User: How can a nanobody grip a site where charged side chains, hydrophobic helix surfaces and a polar loop lie side by side? The target is a glycosyl transferase family 1 domain-containing protein from Bacteroidota.

Target: MIVPLFSGSGIRIKIIEGMALGKAIISTAIGAEGIDYKNGENILIANTPEEFLEAVEKCSESREFCNFIGSNARKLIEEKHNLDLITQKLEKFYKMVLEN

Starting nanobody: QVKLQESGGGLVQPGGSLRLSCASSVPLSSIGTMGWYRQAPGKQRELVAGISLSGSTFYADSVKGRFTISRDDAKNTVFLQMNSLTTEDTAVYYCNANEPSSRPFRDYWGQGTQVTVSS

In silico complex, binder last:
């Protein structure tokens, strides 16, 4: 499953959602900024129409490759989501101690 | 520019084993995914096995349990150990690598190595 995402407010949230669902994401580097991705492993980075076409063609030619990229994307988000959740709990606790 | 060179193909009897090698002109740590594809005459090229930088692996159902993909970062080489070969494994095997993770996506292909399983 291919989800082409380019730019715009909120685009990073949709990329994270797609990755969490195990989708193969094609995104600009700007659109994926802030995500600890590895191009060619768990996301496909394309900044021009030609690069986008190349990524789409690769996924179209091999469903297995597309699924592999998507499964790697899901693993990244599951690891980062758990870490972010732990960090948020620690931050909330720390703020409570300092403010109260 | 990533350059890939396959080796290790050849003729083998059913039930035999072969080990394919794919040497990379760049460090494997700079590549997102590497994989082995195969194409039999008149058929579409298919992904047989893949390995990511983080060590995650993929195997097609038709080869699971018989083939093992591995990597040797010191030699910049990815291997495909193929055991219990059958005539259905006869194909040209291609090595594929995805562009380094810090660059826009692009993939590279080797020239291919012939594997023939015949009695």
């Amino acid at each position: 499953m291919i989800v082409p995402l380019f730019s715009g407010s909120g685009i990073r949230i949709k990329i994270i959602e797609g990755m969490a669902l195990g989708k193969a994401i094609i995104s600009t580097a700007i659109g994926a900024e802030g995500i600890d991705y590895k191009n060619g492993e768990n996301i496909l980075i394309a900044n021009t129409p030609e690069e986008f076409l190349e990524a789409v063609e690769k996924c179209s030619e091999s469903r297995e490759f597309c699924n592999f990229i998507g499964s790697n994307a899901r693993k990244l988000i599951e690891e980062k989501h758990n870490l972010d959740l732990i960090t948020q709990k620690l931050e909330k606790f720390y703020k409570m101690v300092l403010e109260n | 520019q990533v350059k890939l060179q396959e080796s290790g193909g050849g003729l083998v009897q059913p039930g035999g084993s072969l080990r394919l090698s794919c040497a990379s002109s760049v460090p494997l740590s700079s590549i997102g995914t590497m994989g082995w594809y195969r194409q039999a005459p008149g058929k579409q090229r298919e992904l047989v096995a893949g390995i990511s930088l983080s060590g995650s692996t993929f195997y097609a159902d038709s080869v699971k349990g018989r083939f093992t993909i591995s990597r040797d970062d010191a030699k910049n080489t990815v291997f495909l150990q193929m055991n219990s070969l059958t005539t259905e494994d006869t194909a040209v095997y291609y090595c594929n690598a995805n562009e380094p993770s810090s660059r826009p996506f692009r993939d590279y292909w080797g020239q291919g190595t012939q594997v023939t399983v015949s009695s």

Model: It has to bury nonpolar surface while finding partners for the polar groups it strips of water. All structures and binding effects here come from computation, not measurement. Numbering is sequential along each chain, and residues are the nanobody's unless labelled as the target's. Each step mutates the template, the best design so far, which changes only when a variant improves on it.

User: What does p.Asn96Ser do in CDR3?

Model: It is predicted to bind worse. Asn96 hydrogen-bonds to target Lys58, and serine may be too short to reach, though the variant's placement is uncertain.

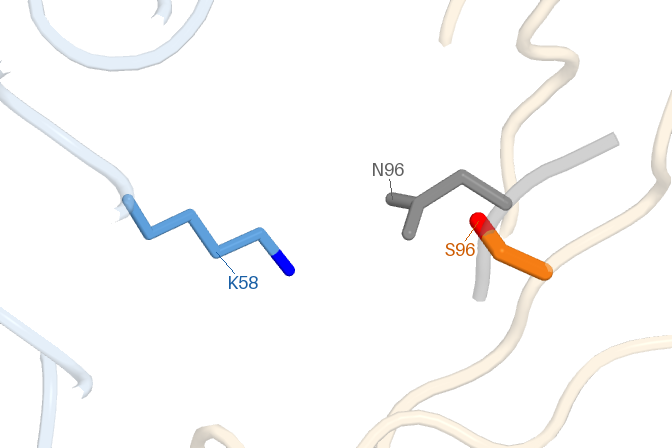
p.Asn96Ser beside target Lys58, with the old side chain gray, the new one orange and the target blue. Each close-up shows one of several predicted models, with close polar atoms joined by dashes; a bond that most other predictions lack is treated as absent in the text.

User: And p.Gly50Lys + p.Ser101Thr + p.Pro104Val?

Model: This variant is predicted to bind far more weakly. In the template, Gly50 grazes target Phe68, Ser101 grazes target Asn39, and Pro104 rests on target Glu51. Lysine might crowd CDR2, but no reliable structure shows the cause.

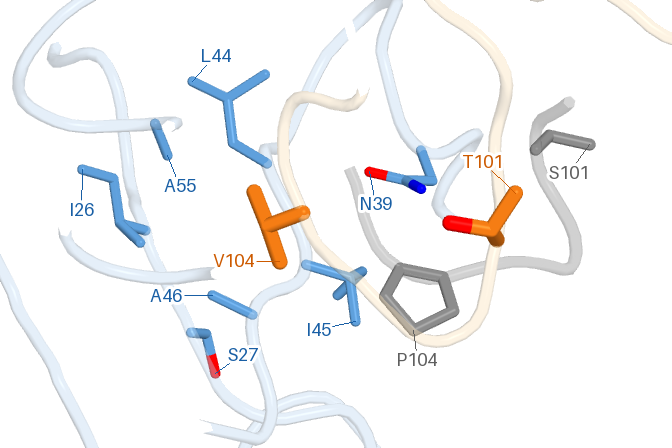
p.Ser101Thr + p.Pro104Val overlaid on the template's pose, near target Asn39, Ile45 and Ala46.

User: What about p.Ser56Lys + p.Asn96Asp + p.Arg106His?

Model: They are predicted to destabilize the complex greatly. The original residues bond to target Lys75, Lys58 and Glu54, respectively. The new arrangement is unclear, but Lys56 could repel the first, and mostly neutral histidine could forfeit the salt bridge to the last.

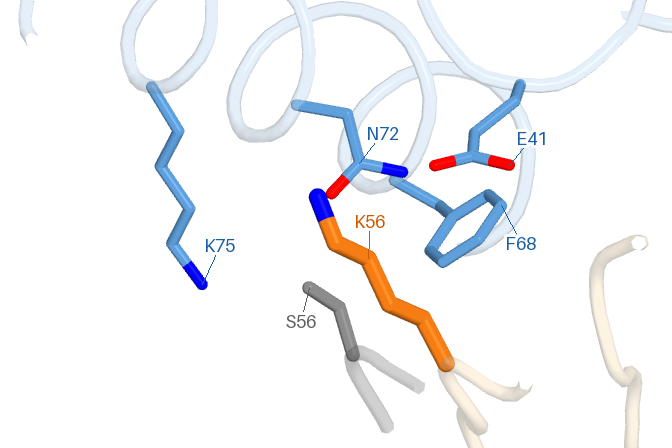
p.Ser56Lys near target Asn72 and Lys75.

User: How does p.Ser56Asn + p.Pro104Gly fare?

Model: The pair is predicted to bind better and joins the template. In CDR2, Ser56 hydrogen-bonds to target Lys75, while the longer Asn56 amide bonds to and lies against target Asn72 and Lys75. Gly104 only brushes target Glu51, where proline rests, but may let CDR3 settle differently. Either mutation could be responsible.

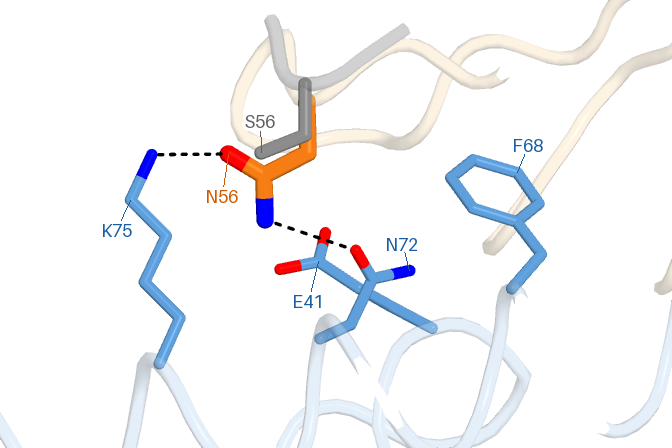
p.Ser56Asn near target Phe68, Asn72 and Lys75.

User: What follows from p.Asn96Val + p.Ser102Asn + p.Phe105Ala?

Model: The nanobody is predicted to bind more weakly. The Phe105 ring covers target Leu44, Glu54, Ala55, Lys58 and Phe65, a patch that alanine largely vacates. Positions 96 and 102 also lose hydrogen bonds to target Lys58 and Asn47, so the cost may be shared.

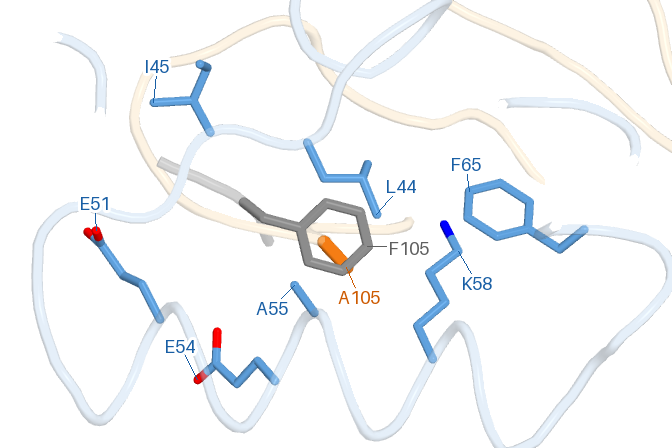
p.Phe105Ala facing target Leu44, Ala55, Lys58 and Phe65.

User: And p.Ser101Gly alone?

Model: Predicted binding is about the same, so serine stays. Its backbone hydrogen bond to target Asn39 fades to a light touch with glycine, suggesting that this bond contributes little.

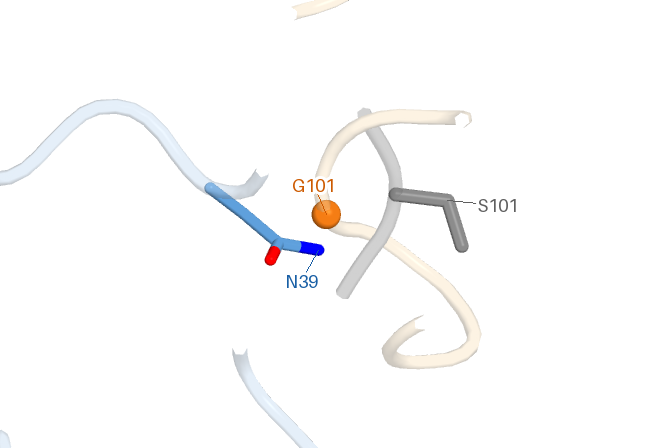
p.Ser101Gly beside target Asn39.

User: What about p.Leu53Asn + p.Asn98Val + p.Ser102Asn?

Model: This variant is predicted to bind more tightly and becomes the template. Val98 gives up a hydrogen bond to target Lys58 and nestles against target Gly40 and Phe65, a plausible home for a small nonpolar group. Asn53 loses leucine's hold on target Lys38 and Glu41, and Asn102 loses the backbone bond to target Asn47. Meanwhile, Thr33 gains a backbone bond to target Gly40. No single mutation can take the credit.

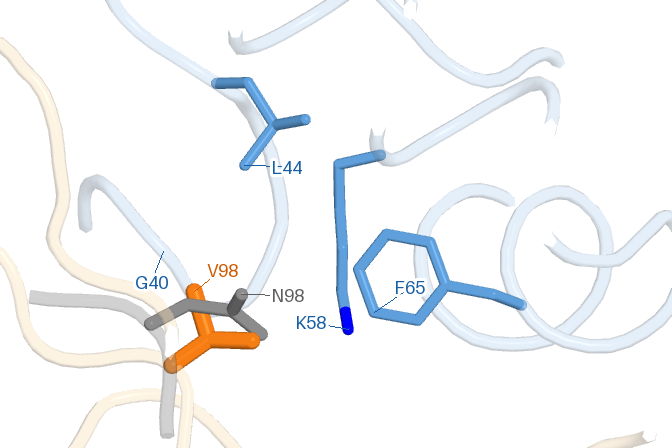
p.Asn98Val among target Gly40, Leu44, Lys58 and Phe65.

User: What does p.Asn56Tyr do?

Model: It leaves predicted binding essentially unchanged, and asparagine remains. Tyrosine still leans on target Lys75 but exchanges hydrogen bonds to target Asn72 and Lys75 for one to target Glu79, apparently an even trade.

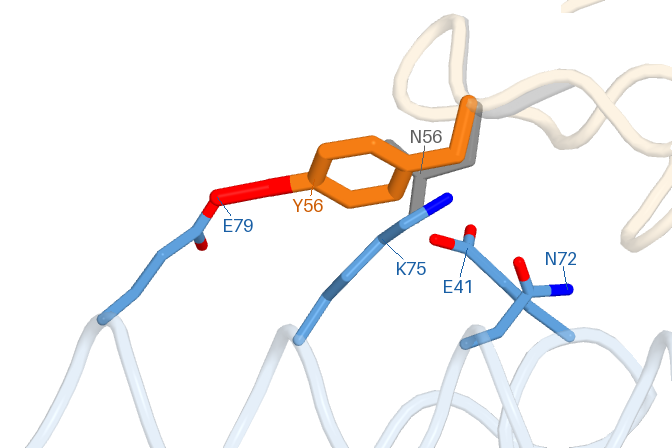
p.Asn56Tyr near target Asn72, Lys75 and Glu79.

User: And p.Gly50Glu + p.Ile51Met + p.Val98Ser?

Model: Together they are predicted to destabilize the complex severely, with no dependable binding geometry. In the template, Gly50 and Ile51 skim target Phe68. Placing a charge by that ring may be costly, as may losing valine's nonpolar contact with target Phe65.

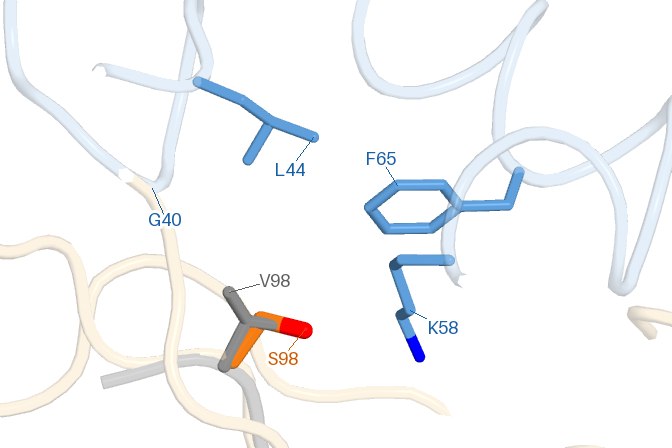
p.Val98Ser overlaid on the template's pose, near target Gly40 and Phe65.

User: How about p.Pro100Gly?

Model: It is predicted to stabilize the complex and is carried forward. Proline sits against target Asn39, whereas glycine makes a backbone hydrogen bond to target Lys38. Glycine has the backbone NH and flexibility that proline lacks, which probably helps CDR3 fit this loop. Ser29 and Asn53 also gain contacts with that lysine.

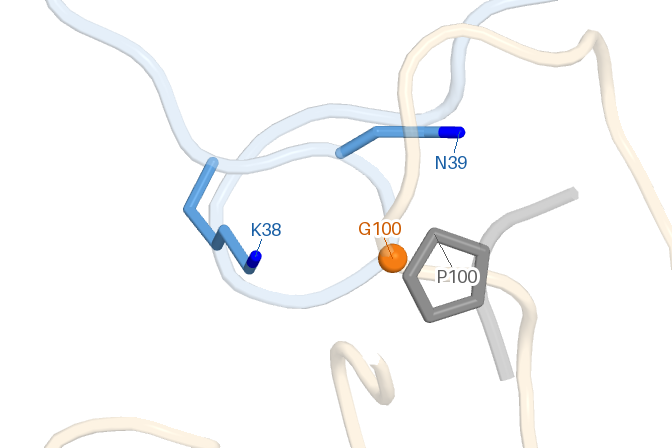
p.Pro100Gly beside target Lys38 and Asn39.

User: What happens with p.Phe58Ala + p.Gly100Pro + p.Ser101Leu?

Model: The result is predicted to bind far worse. In CDR2, Ala58 keeps contact with target Phe68 but not target Glu64. Proline removes the backbone bond to target Lys38, while Leu101 preserves the one to target Asn39. Lost aromatic surface and a stiffer loop may both matter.

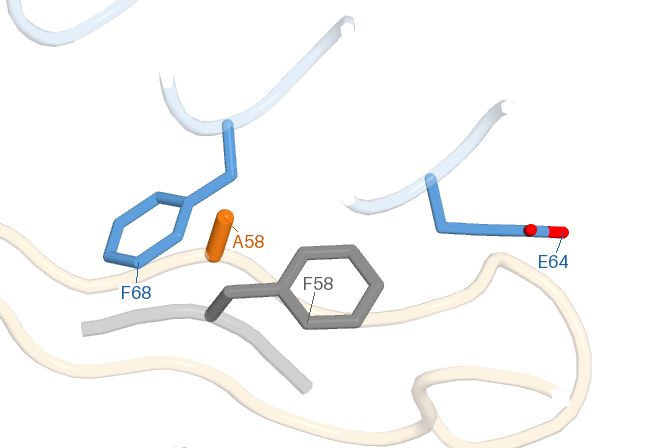
p.Phe58Ala facing target Glu64 and Phe68.

User: And p.Ser54Asp + p.Val98Ala + p.Gly100Pro?

Model: This design is predicted to bind much more weakly. Asp54 forms a salt bridge with target Lys38, but replaces serine's hydrogen bonds to target Glu41 with a close approach of like charges. Ala98 retains only target Phe65 among valine's partners, and Pro100 again loses glycine's backbone bond. The salt bridge evidently cannot offset all this.

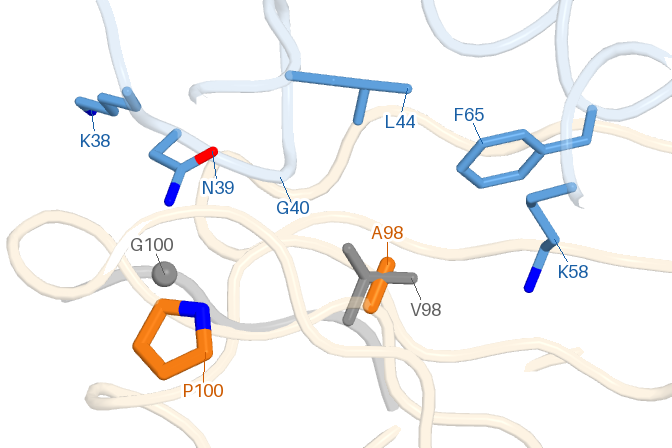
p.Val98Ala + p.Gly100Pro near target Lys38, Asn39, Gly40 and Phe65.

User: What of p.Gly32Val + p.Ile51Pro + p.Asn96Asp?

Model: They are predicted to destabilize the complex sharply, and the new contacts are unresolved. Valine may crowd target Asn39 to Glu41, which Gly32 in CDR1 just reaches. Proline may distort the strand near target Phe68, and aspartate may alter the bond to target Lys58.

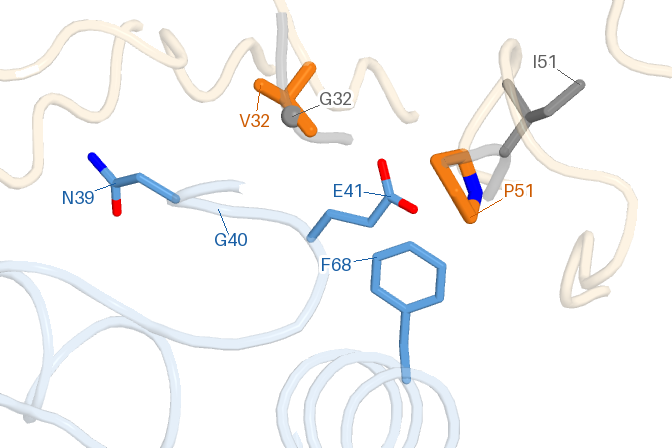
p.Gly32Val + p.Ile51Pro near target Asn39, Gly40, Glu41 and Phe68.

User: What does p.Gly104Leu change?

Model: It is predicted to bind about equally well, so glycine is kept. Glycine's faint contacts give way to a backbone bond to target Asn39, while hydrogen bonds around target Lys38 and Glu41 reshuffle. Gains and losses seem to cancel.

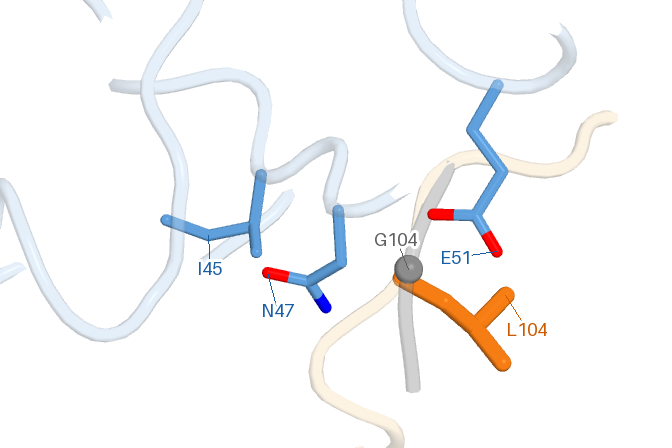
p.Gly104Leu near target Ile45, Asn47 and Glu51.

User: And p.Thr33Ser + p.Asn56Tyr + p.Gly104Pro?

Model: That combination is predicted to bind worse. Ser33 preserves threonine's contacts, Tyr56 bonds to target Glu79 instead of target Asn72, and Pro104 settles on target Glu51. These local changes hardly explain it, but Ser29 and Gly100 lose their backbone bonds to target Lys38, which might.

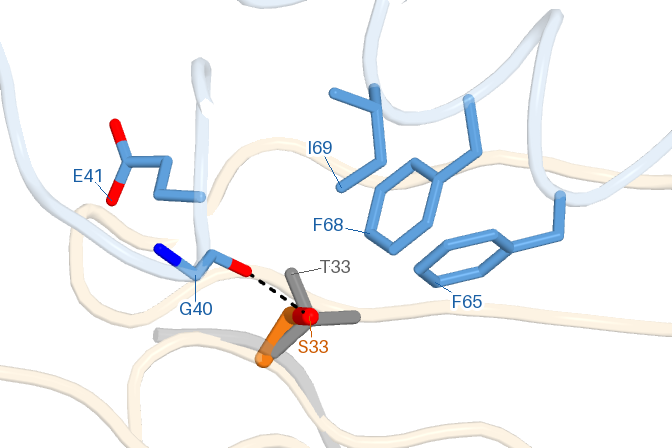
p.Thr33Ser near target Gly40, Glu41 and Phe68.

User: How does p.Asn56Trp + p.Val98Tyr fare?

Model: It is predicted to bind far more weakly. Trp56 still meets target Lys75 but loses target Phe68 and the bond to target Asn72. Tyr98 reaches target Leu44 in place of target Lys58. The bulky rings may displace neighbouring loops, since Ser29 and Ser52 lose hydrogen bonds too.

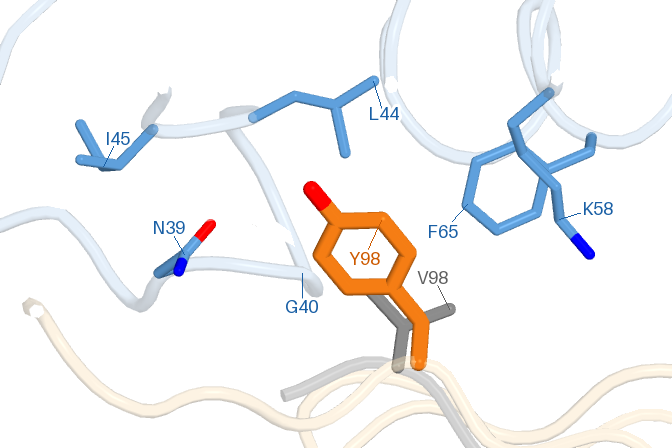
p.Val98Tyr among target Gly40, Leu44, Lys58 and Phe65.

User: What about p.Ile31Arg + p.Ser101Thr + p.Phe105Leu?

Model: These are predicted to destabilize the complex. Leu105 holds target Leu44 and Ala55 but loses target Glu54, Lys58 and the backbone bond to target Ile45, perhaps for lack of a broad ring. Thr101 drops the bond to target Asn39. Arg31 finds no lasting partner where isoleucine grazes target Lys38.

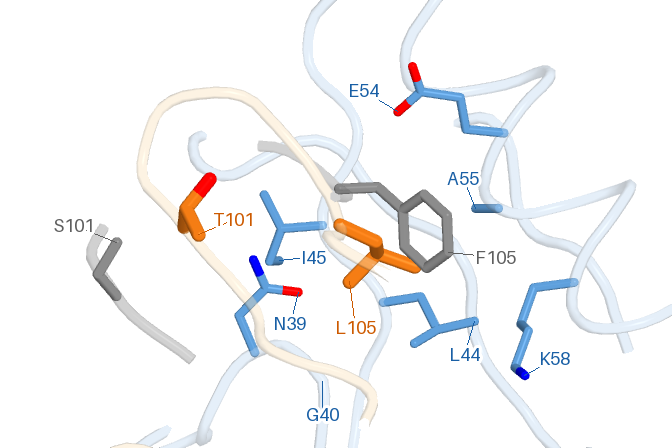
p.Ser101Thr + p.Phe105Leu near target Asn39, Leu44, Ile45 and Ala55.

User: And p.Ser30Gly + p.Thr33Asn + p.Asp107Glu?

Model: The variant is predicted to bind much worse. Position 30 has no stable contact either way, and Glu107 keeps the salt bridge to target Lys58. Asn33 adds bonds to target Glu41 and Asn72 but loses the backbone pairing with target Gly40, while Ser29, Ser52 and Asn53 shed contacts. This only partly explains so large an effect.

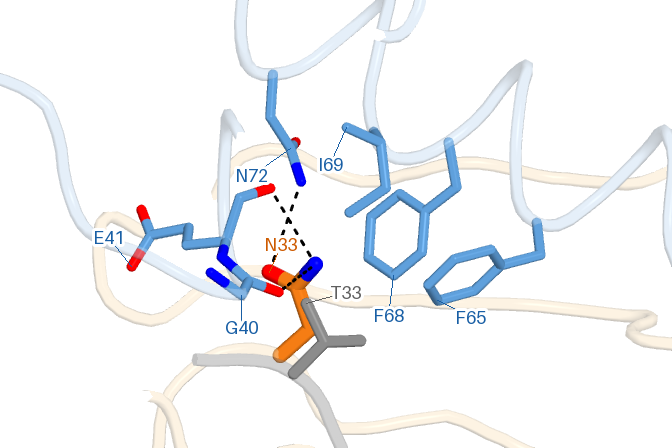
p.Thr33Asn near target Gly40, Glu41, Phe68 and Asn72.

User: Which design is best overall?

Model: The template carrying p.Leu53Asn + p.Ser56Asn + p.Asn98Val + p.Pro100Gly + p.Ser102Asn + p.Pro104Gly, which is predicted to bind far better than the starting nanobody.

Final nanobody: QVKLQESGGGLVQPGGSLRLSCASSVPLSSIGTMGWYRQAPGKQRELVAGISNSGNTFYADSVKGRFTISRDDAKNTVFLQMNSLTTEDTAVYYCNAVEGSNRGFRDYWGQGTQVTVSS

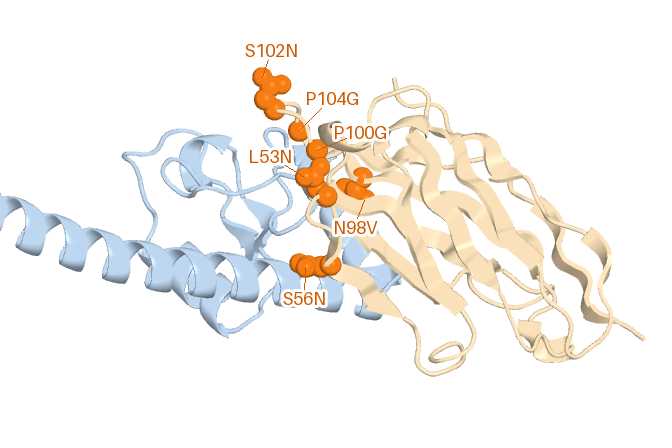
The final complex, with the target pale blue, the nanobody pale orange and side chains that differ from the start as orange spheres.

User: So what does this target want from a binder?

Model: The predictions favor backbone hydrogen bonds along the target's Lys38 to Glu41 loop, with flexible Gly100 and small hydroxyl side chains at Thr33, Ser52 and Ser54. Against the helices, they favor aromatic Phe58 and Phe105 and compact, nonpolar Val98. Asn96 and Asp107 supply an amide and a negative charge for target Lys58, while position 56 suits asparagine or, as a lone change, tyrosine.

Single mutations support Gly100 and Asn96 and show some tolerance at 101 and 104; the other preferences rest on combined mutations or modelled contacts. With that caution, the predictions disfavor proline at 100, replacing Asn96, shrinking either phenylalanine, resizing Val98, and adding charge at 50 or beside a like charge at 54 or 56.